# Designing a minibinder against a DUF1476 protein

The target is a DUF1476 domain-containing protein from Alphaproteobacteria, possibly just one domain of it. The site spans two helical stretches and an adjoining loop, mixing hydrophobic and charged side chains.

Target sequence: MSMNDREKAFEAKFAHDEEKRFRAVARRNKLLGYWAAEKLGLSGDAAESYAKDVVVADFVEAGDEDVIRKVLADFQAKGLDLTDRHIRLEIESLSAKVLAELE

Starting 70-residue minibinder: MSPEERAARLLKILRGIGALPKVAPDNEEARRELESYIATAERIFAENPDEPLVRRARIIFEFLTPRPGQ

Computed backbone of the complex, before any changes:
Amino acid sequence: MSMNDREKAFEAKFAHDEEKRFRAVARRNKLLGYWAAEKLGLSGDAAESYAKDVVVADFVEAGDEDVIRKVLADFQAKGLDLTDRHIRLEIESLSAKVLAELE
Amino acid sequence: MSPEERAARLLKILRGIGALPKVAPDNEEARRELESYIATAERIFAENPDEPLVRRARIIFEFLTPRPGQ
Repeated sequence: MSMNDREKAFEAKFAHDEEKRFRAVARRNKLLGYWAAEKLGLSGDAAESYAKDVVVADFVEAGDEDVIRKVLADFQAKGLDLTDRHIRLEIESLSAKVLAELE
Repeated sequence: MSPEERAARLLKILRGIGALPKVAPDNEEARRELESYIATAERIFAENPDEPLVRRARIIFEFLTPRPGQ
């Protein structure tokens, strides 16, 4: 089975289930929120609240830019030496993990 | 109300739902405000079931308000 056939199968899996796709993105953003909360020194309820804020940040605008802007701004406010590139790489890693969970 | 205005209202509601549990869990005013946000969100969902941003908001709402016992 070629790599092209596998890519087409993934695209077909989400082609008619936009709700399933958006639910996967929301889960990824929650995981990203926990990752960012750890960098910010948050734990417990504070980390959960932060992850919820990250999930909400992607509500209106398509793509990841609102989420990246929020997390980057929070890193900068805390004085962390973490960049938008670090955030984008984590998004890619978490996206792969969430897709693997969906079978 | 336009879909854009409804989306802006939903965004405010979703932010409120996400924020209120962390203010003070035993705060009666915050609890009532949270209940008001939830009721308003559910009304919007029922009145606009096919609007794409409303469907998206409902998915986010589920992440913010986990099922009982979770």

Every structure and every effect on binding here is computed, not measured. Each trial mutates the running best binder, initially this starting design.

## L14K/R58Q

Binder Leu14 rests against target Val56 and Phe59, while Arg58 forms a salt bridge with target Glu19. What happens when they become lysine and glutamine?

Predicted affinity is far lower, and no reliable binding arrangement emerges. Burying a charge or losing the salt bridge could each be responsible.

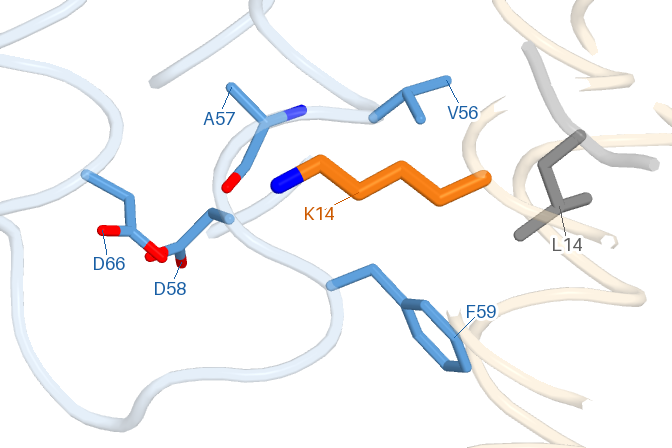
L14K, overlaid on the earlier design's pose near target Val56 and Phe59, with the old side chain gray, the new orange and target residues blue. The close-ups each come from a single predicted structure, whose polar contacts are dashed; the description keeps to bonds found in a majority of the models.

## L10N/L53Y

Binder Leu10 and Leu53 both touch target Phe59. Can asparagine and tyrosine stand in?

This variant is predicted to bind far more weakly and cannot be placed with confidence. Added polarity or bulk may disrupt the hydrophobic pocket around that ring.

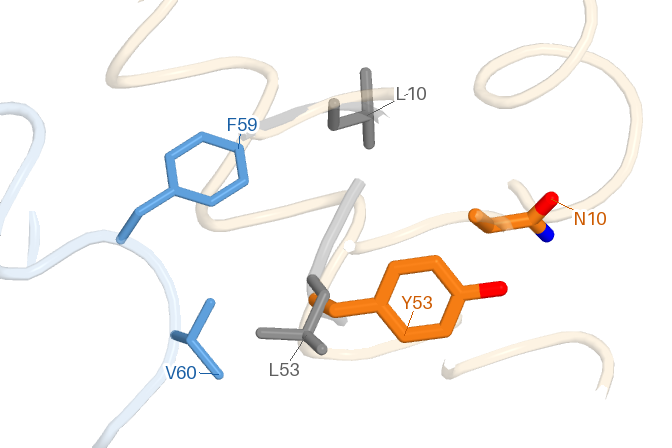
L10N and L53Y beside target Phe59 and Val60.

## P52R

Pro52, in the binder's third helix, makes no lasting target contact. What does arginine do there?

Predicted affinity is about the same, so proline stays. Arg52 forms a salt bridge with target Glu18, but contacts shift elsewhere, including losses at target Val56, perhaps offsetting it.

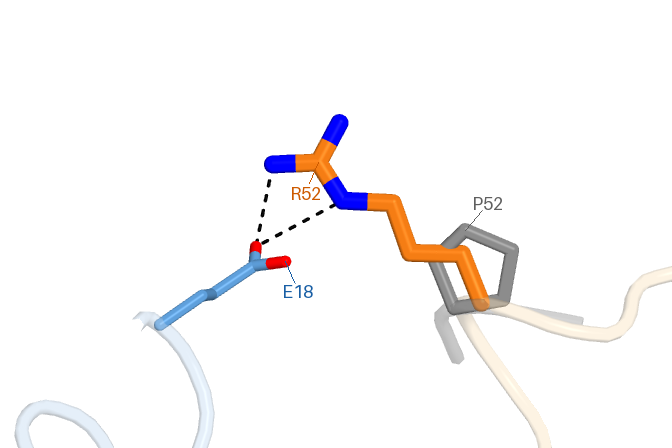
P52R with target Glu18.

## L64V

Binder Leu64, late in the third helix, lies against target Lys52 and Val56. How does the shorter valine fare?

Predicted affinity is higher, and L64V joins the running best. Val64 gives up target Val56 but still touches target Lys52, now also through a backbone hydrogen bond, while the backbone of binder Phe63 bonds to target Lys30. The smaller side chain may let this helix end settle closer.

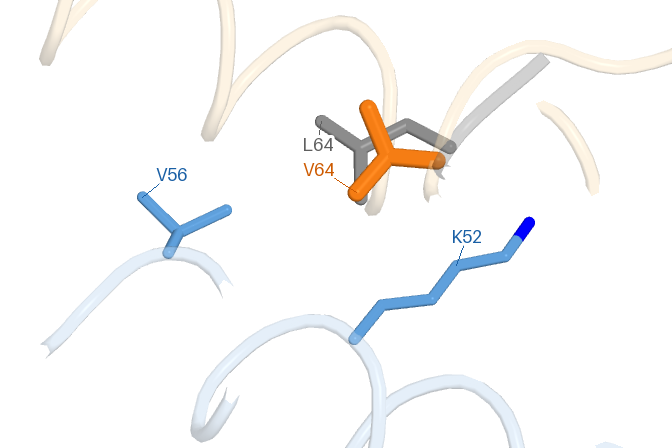
L64V beside target Lys52 and Val56.

## L10V/K22E/I59V

Binder Leu10 meets target Phe59, Lys22 grazes target Asp45 and Ser49, and Ile59 lies across target Glu19, Phe22 and Arg23. What follows from shortening both hydrophobic side chains and reversing the lysine's charge?

The design is predicted to bind more weakly and is set aside. Val10 keeps its partner, but Glu22 has none, and both Val59 and binder Arg55 lose target Glu19. Thinner packing or repulsion from target acids could contribute.

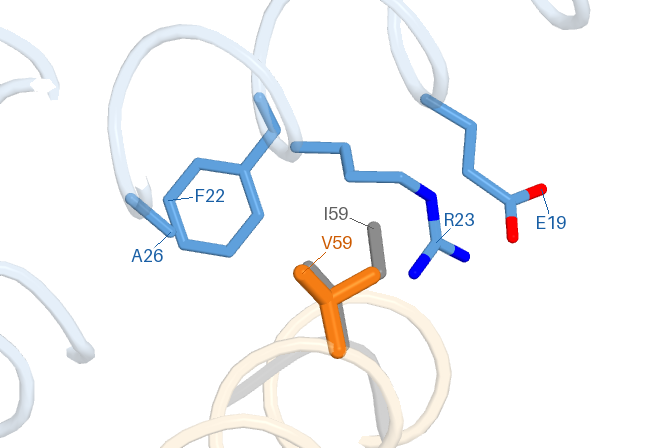
I59V among target Glu19, Phe22 and Arg23.

## K22R/R56F/I60Y

Binder Lys22 is peripheral, whereas Arg56 touches target Phe22 and Phe59 and hydrogen-bonds to the target loop's backbone. Binder Ile60 nestles among those rings and target Val55 and Val56. How do arginine at 22 and aromatics at 56 and 60 compare?

Predicted affinity is much lower, with no dependable model of the complex. Phenylalanine cannot supply arginine's hydrogen bonds, and tyrosine may crowd the hydrophobic center.

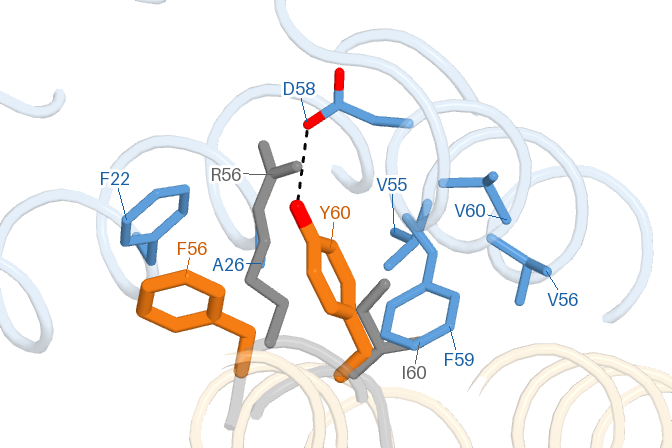
R56F and I60Y with target Phe22, Val55, Val56 and Phe59.

## L53K

Binder Leu53 flanks target Phe59. Can a lysine do that job?

Predicted affinity is essentially unchanged, and leucine remains. Lys53 touches the ring and hydrogen-bonds to that residue's backbone, a bond binder Arg56 loses. Lysine's hydrocarbon stem apparently substitutes for leucine.

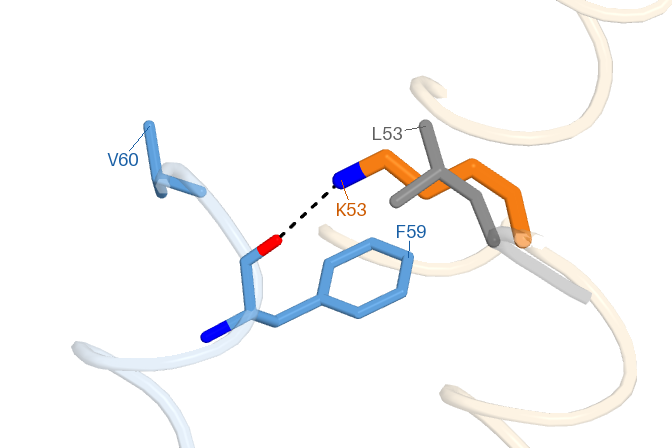
L53K beside target Phe59 and Val60.

## I38V/E62S

Ile38, in the binder's second helix, has no regular target partner, while Glu62 pairs with target Arg23. Do valine and serine make a difference?

Hardly any, in predicted affinity, and neither is kept. Ser62 loses the salt bridge, suggesting that this pair contributes little, as is common when water competes for charges.

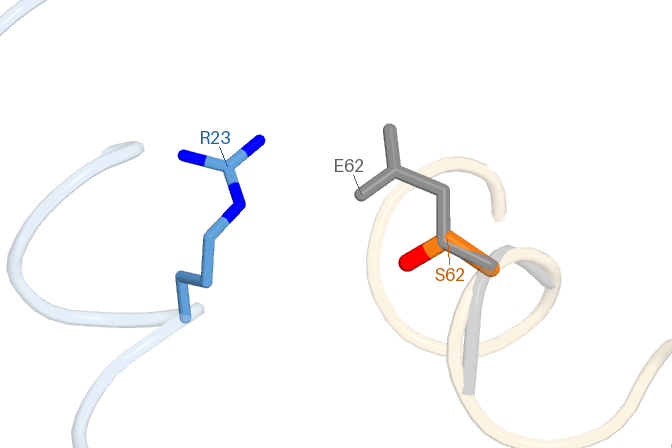
E62S with target Arg23.

## L10E/I60L/F63W

Binder Leu10 touches target Phe59, and Ile60 fills the hydrophobic center. Binder Phe63 lies over target Arg23, Ala26 and Arg27. What do glutamate, leucine and tryptophan bring?

Predicted binding is far weaker, and the binder's placement becomes uncertain. A charge beside the target ring is a plausible cause, though altered shapes at 60 and 63 could also matter.

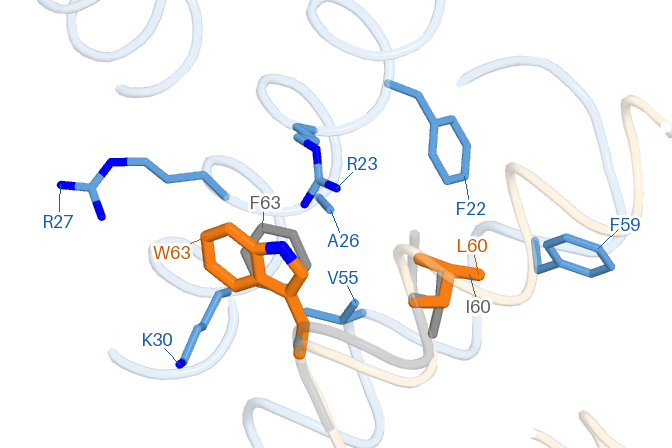
I60L and F63W near target Phe22, Ala26, Arg27 and Phe59.

## G18T/P52R/R56K

Binder Gly18 skims target Ser49 and Lys52, Pro52 has no steady partner, and Arg56 holds the target's phenylalanines and loop backbone. What if they become threonine, arginine and lysine?

The variant is predicted to bind more tightly, and all three mutations carry forward. Thr18 touches target Lys52 and hydrogen-bonds to target Asp53. Arg52 pairs with target Glu18 and contacts target Phe22, despite the nearby positive charge of target Arg21. Lys56 keeps the rings, bonding to the target backbone at Asp58 and Phe59 instead of Phe59 and Val60. Since P52R alone was neutral earlier, the gain probably involves the other mutations or the combination.

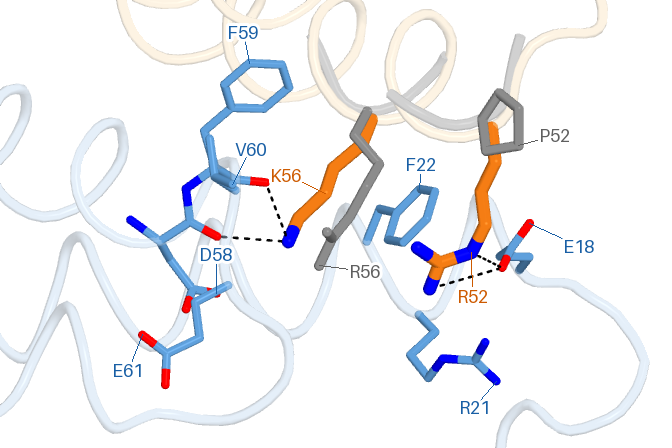
P52R and R56K with target Glu18, Phe22, Asp58 and Phe59.

## A7N/K56R/R58D

Binder Ala7 brushes target Phe59, Lys56 bonds to the target loop, and Arg58 pairs with target Glu19 near target Arg23. How do asparagine, a restored arginine and aspartate fare?

Predicted affinity is far lower, and no trustworthy complex emerges. Arginine served at 56 before, so suspicion falls more on Asp58 repelling target Glu19, or Asn7 disturbing the pocket.

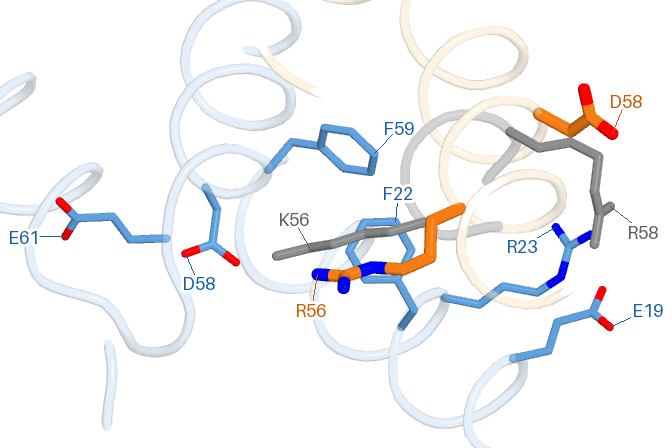
K56R and R58D near target Glu19, Arg23 and Phe59.

## L10K/F63L

Binder Leu10 borders target Phe59, and Phe63 covers target Arg23, Ala26 and Arg27. Will lysine and leucine serve?

The design is predicted to bind much more weakly, with its orientation unresolved. Position 10 may tolerate charge less well than 53 does, although losing the aromatic ring at 63 confounds that reading.

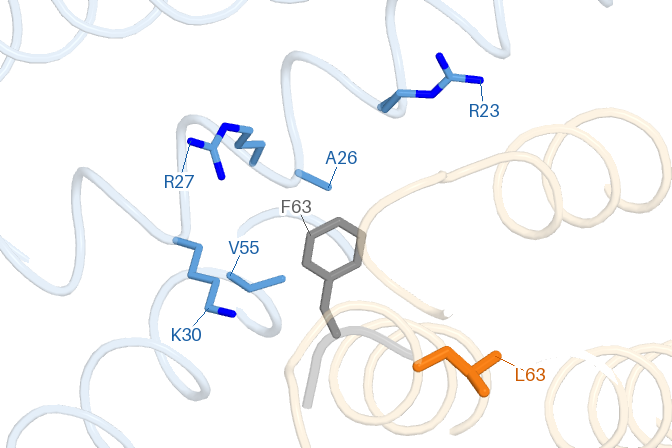
F63L beside target Arg23, Ala26 and Arg27.

## R15Y/K56Y

Binder Arg15 only just reaches target Val56, while Lys56 engages the target's phenylalanines and loop backbone. What does tyrosine at each position do?

Predicted affinity is much lower. Tyr15 grazes target Asp53, and Tyr56 keeps the ring contacts but loses the backbone hydrogen bonds. Packing alone seems insufficient at 56, though that mutation is not isolated.

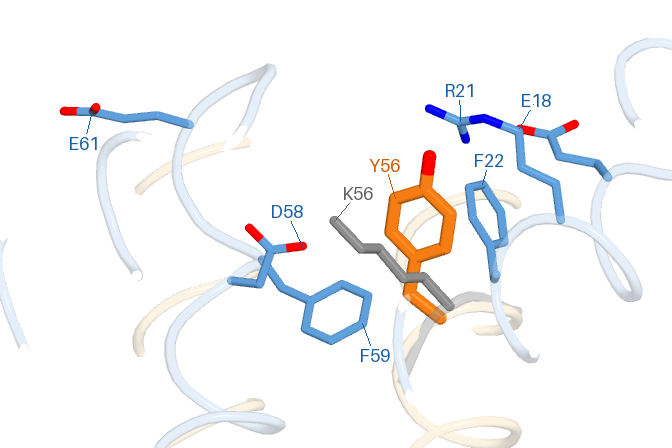
K56Y with target Phe22, Asp58 and Phe59.

## I59V

Binder Ile59 now sits against target Phe22 and Arg23. What does valine do on its own?

Predicted affinity holds roughly steady, and isoleucine stays. Val59 keeps these partners and also reaches target Glu19. The earlier decline with L10V/K22E/I59V therefore more likely reflects the other mutations or their combination.

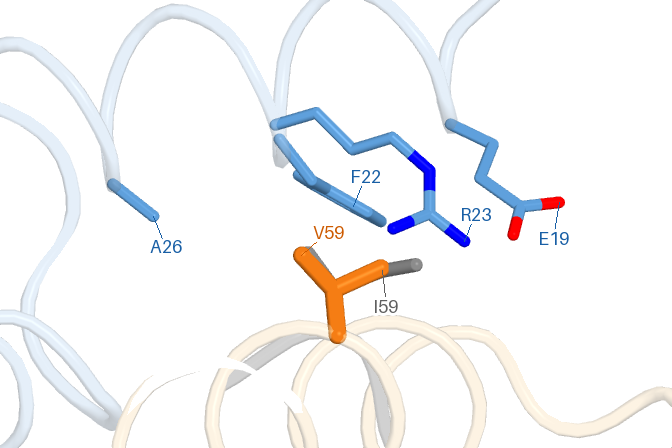
I59V beside target Glu19, Phe22 and Arg23.

## E62S/F63I/V64L

Binder Glu62 pairs with target Arg23, Phe63 spans target Arg23, Ala26 and Arg27, and Val64 meets target Lys52 and Val55. How does this stretch respond to serine, isoleucine and leucine?

Predicted binding is weaker, leaving the running best in place. Ser62 loses the salt bridge, Ile63 contacts target Ala26 and Lys30 but neither arginine, and Leu64 trades target Val55 for Val56. Since E62S looked harmless before, the lost ring and the reversal of L64V are likelier causes.

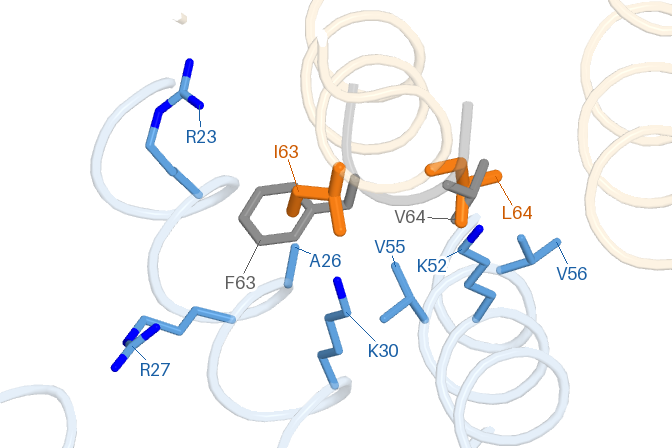
F63I and V64L near target Ala26, Lys30, Lys52 and Val56.

## P21Q/P66A

Neither Pro21, in the binder's first helix, nor Pro66, in its tail, touches the target consistently. Does replacing them with glutamine and alanine matter?

Predicted affinity is higher, and both mutations are kept. Gln21 hydrogen-bonds to target Lys52, while Ala66 remains unengaged. Binder Ala7 takes up contact with target Phe59 as binder Leu14 releases it, and the backbone bond to target Lys30 disappears. The new hydrogen bond or a more regular helix without proline may explain the gain.

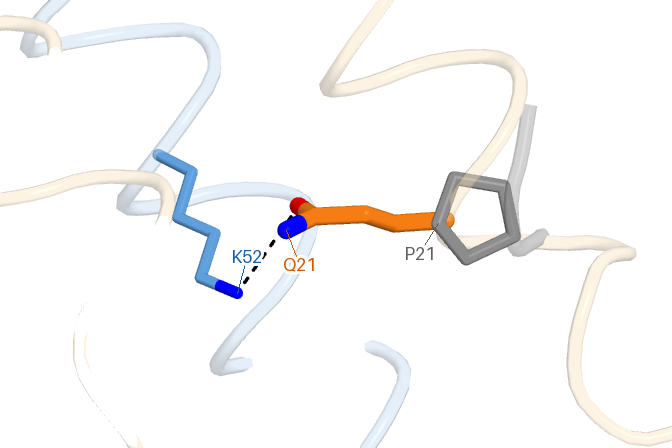
P21Q with target Lys52.

## The resulting design and what the target wants

The overall best carries G18T/P21Q/P52R/R56K/L64V/P66A and is predicted to bind far more tightly than the start, with a confidently modelled interface.

Final sequence: MSPEERAARLLKILRGITALQKVAPDNEEARRELESYIATAERIFAENPDERLVRKARIIFEFVTARPGQ

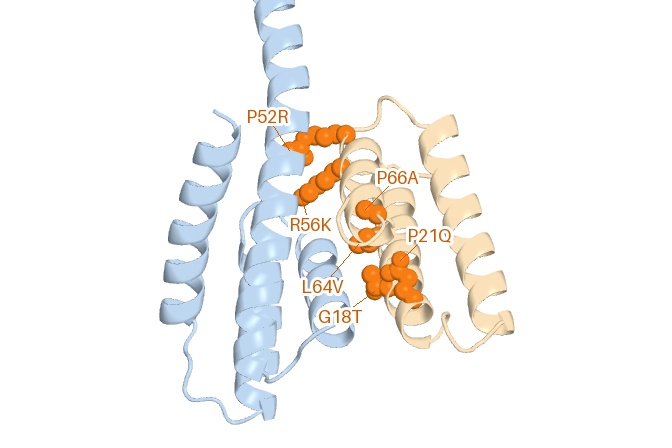
The final complex, with the target pale blue, the binder pale orange and side chains that differ from the start as orange spheres.

The predictions favor a hydrophobic pocket around target Phe59 and Val56, built from binder Ala7, Leu10, Leu11, Leu14, Leu53, Ala57 and Ile60. Along the binder's third helix, they favor lysine or arginine at 56 to reach the target loop's backbone, isoleucine or valine at 59, phenylalanine at 63 and compact valine at 64.

Around that center, favored designs offer Thr18 and Gln21 as hydrogen-bond partners for target Asp53 and Lys52, and arginines facing target Glu18 and Glu19. The salt bridge from binder position 62 appears dispensable, and 53 accepts lysine.

The predictions argue against polar or charged residues at binder positions 10 and 14, aromatics at 56 and 60, and acids at 22 and 58. These cautions come from combined mutations, so each remains an inference.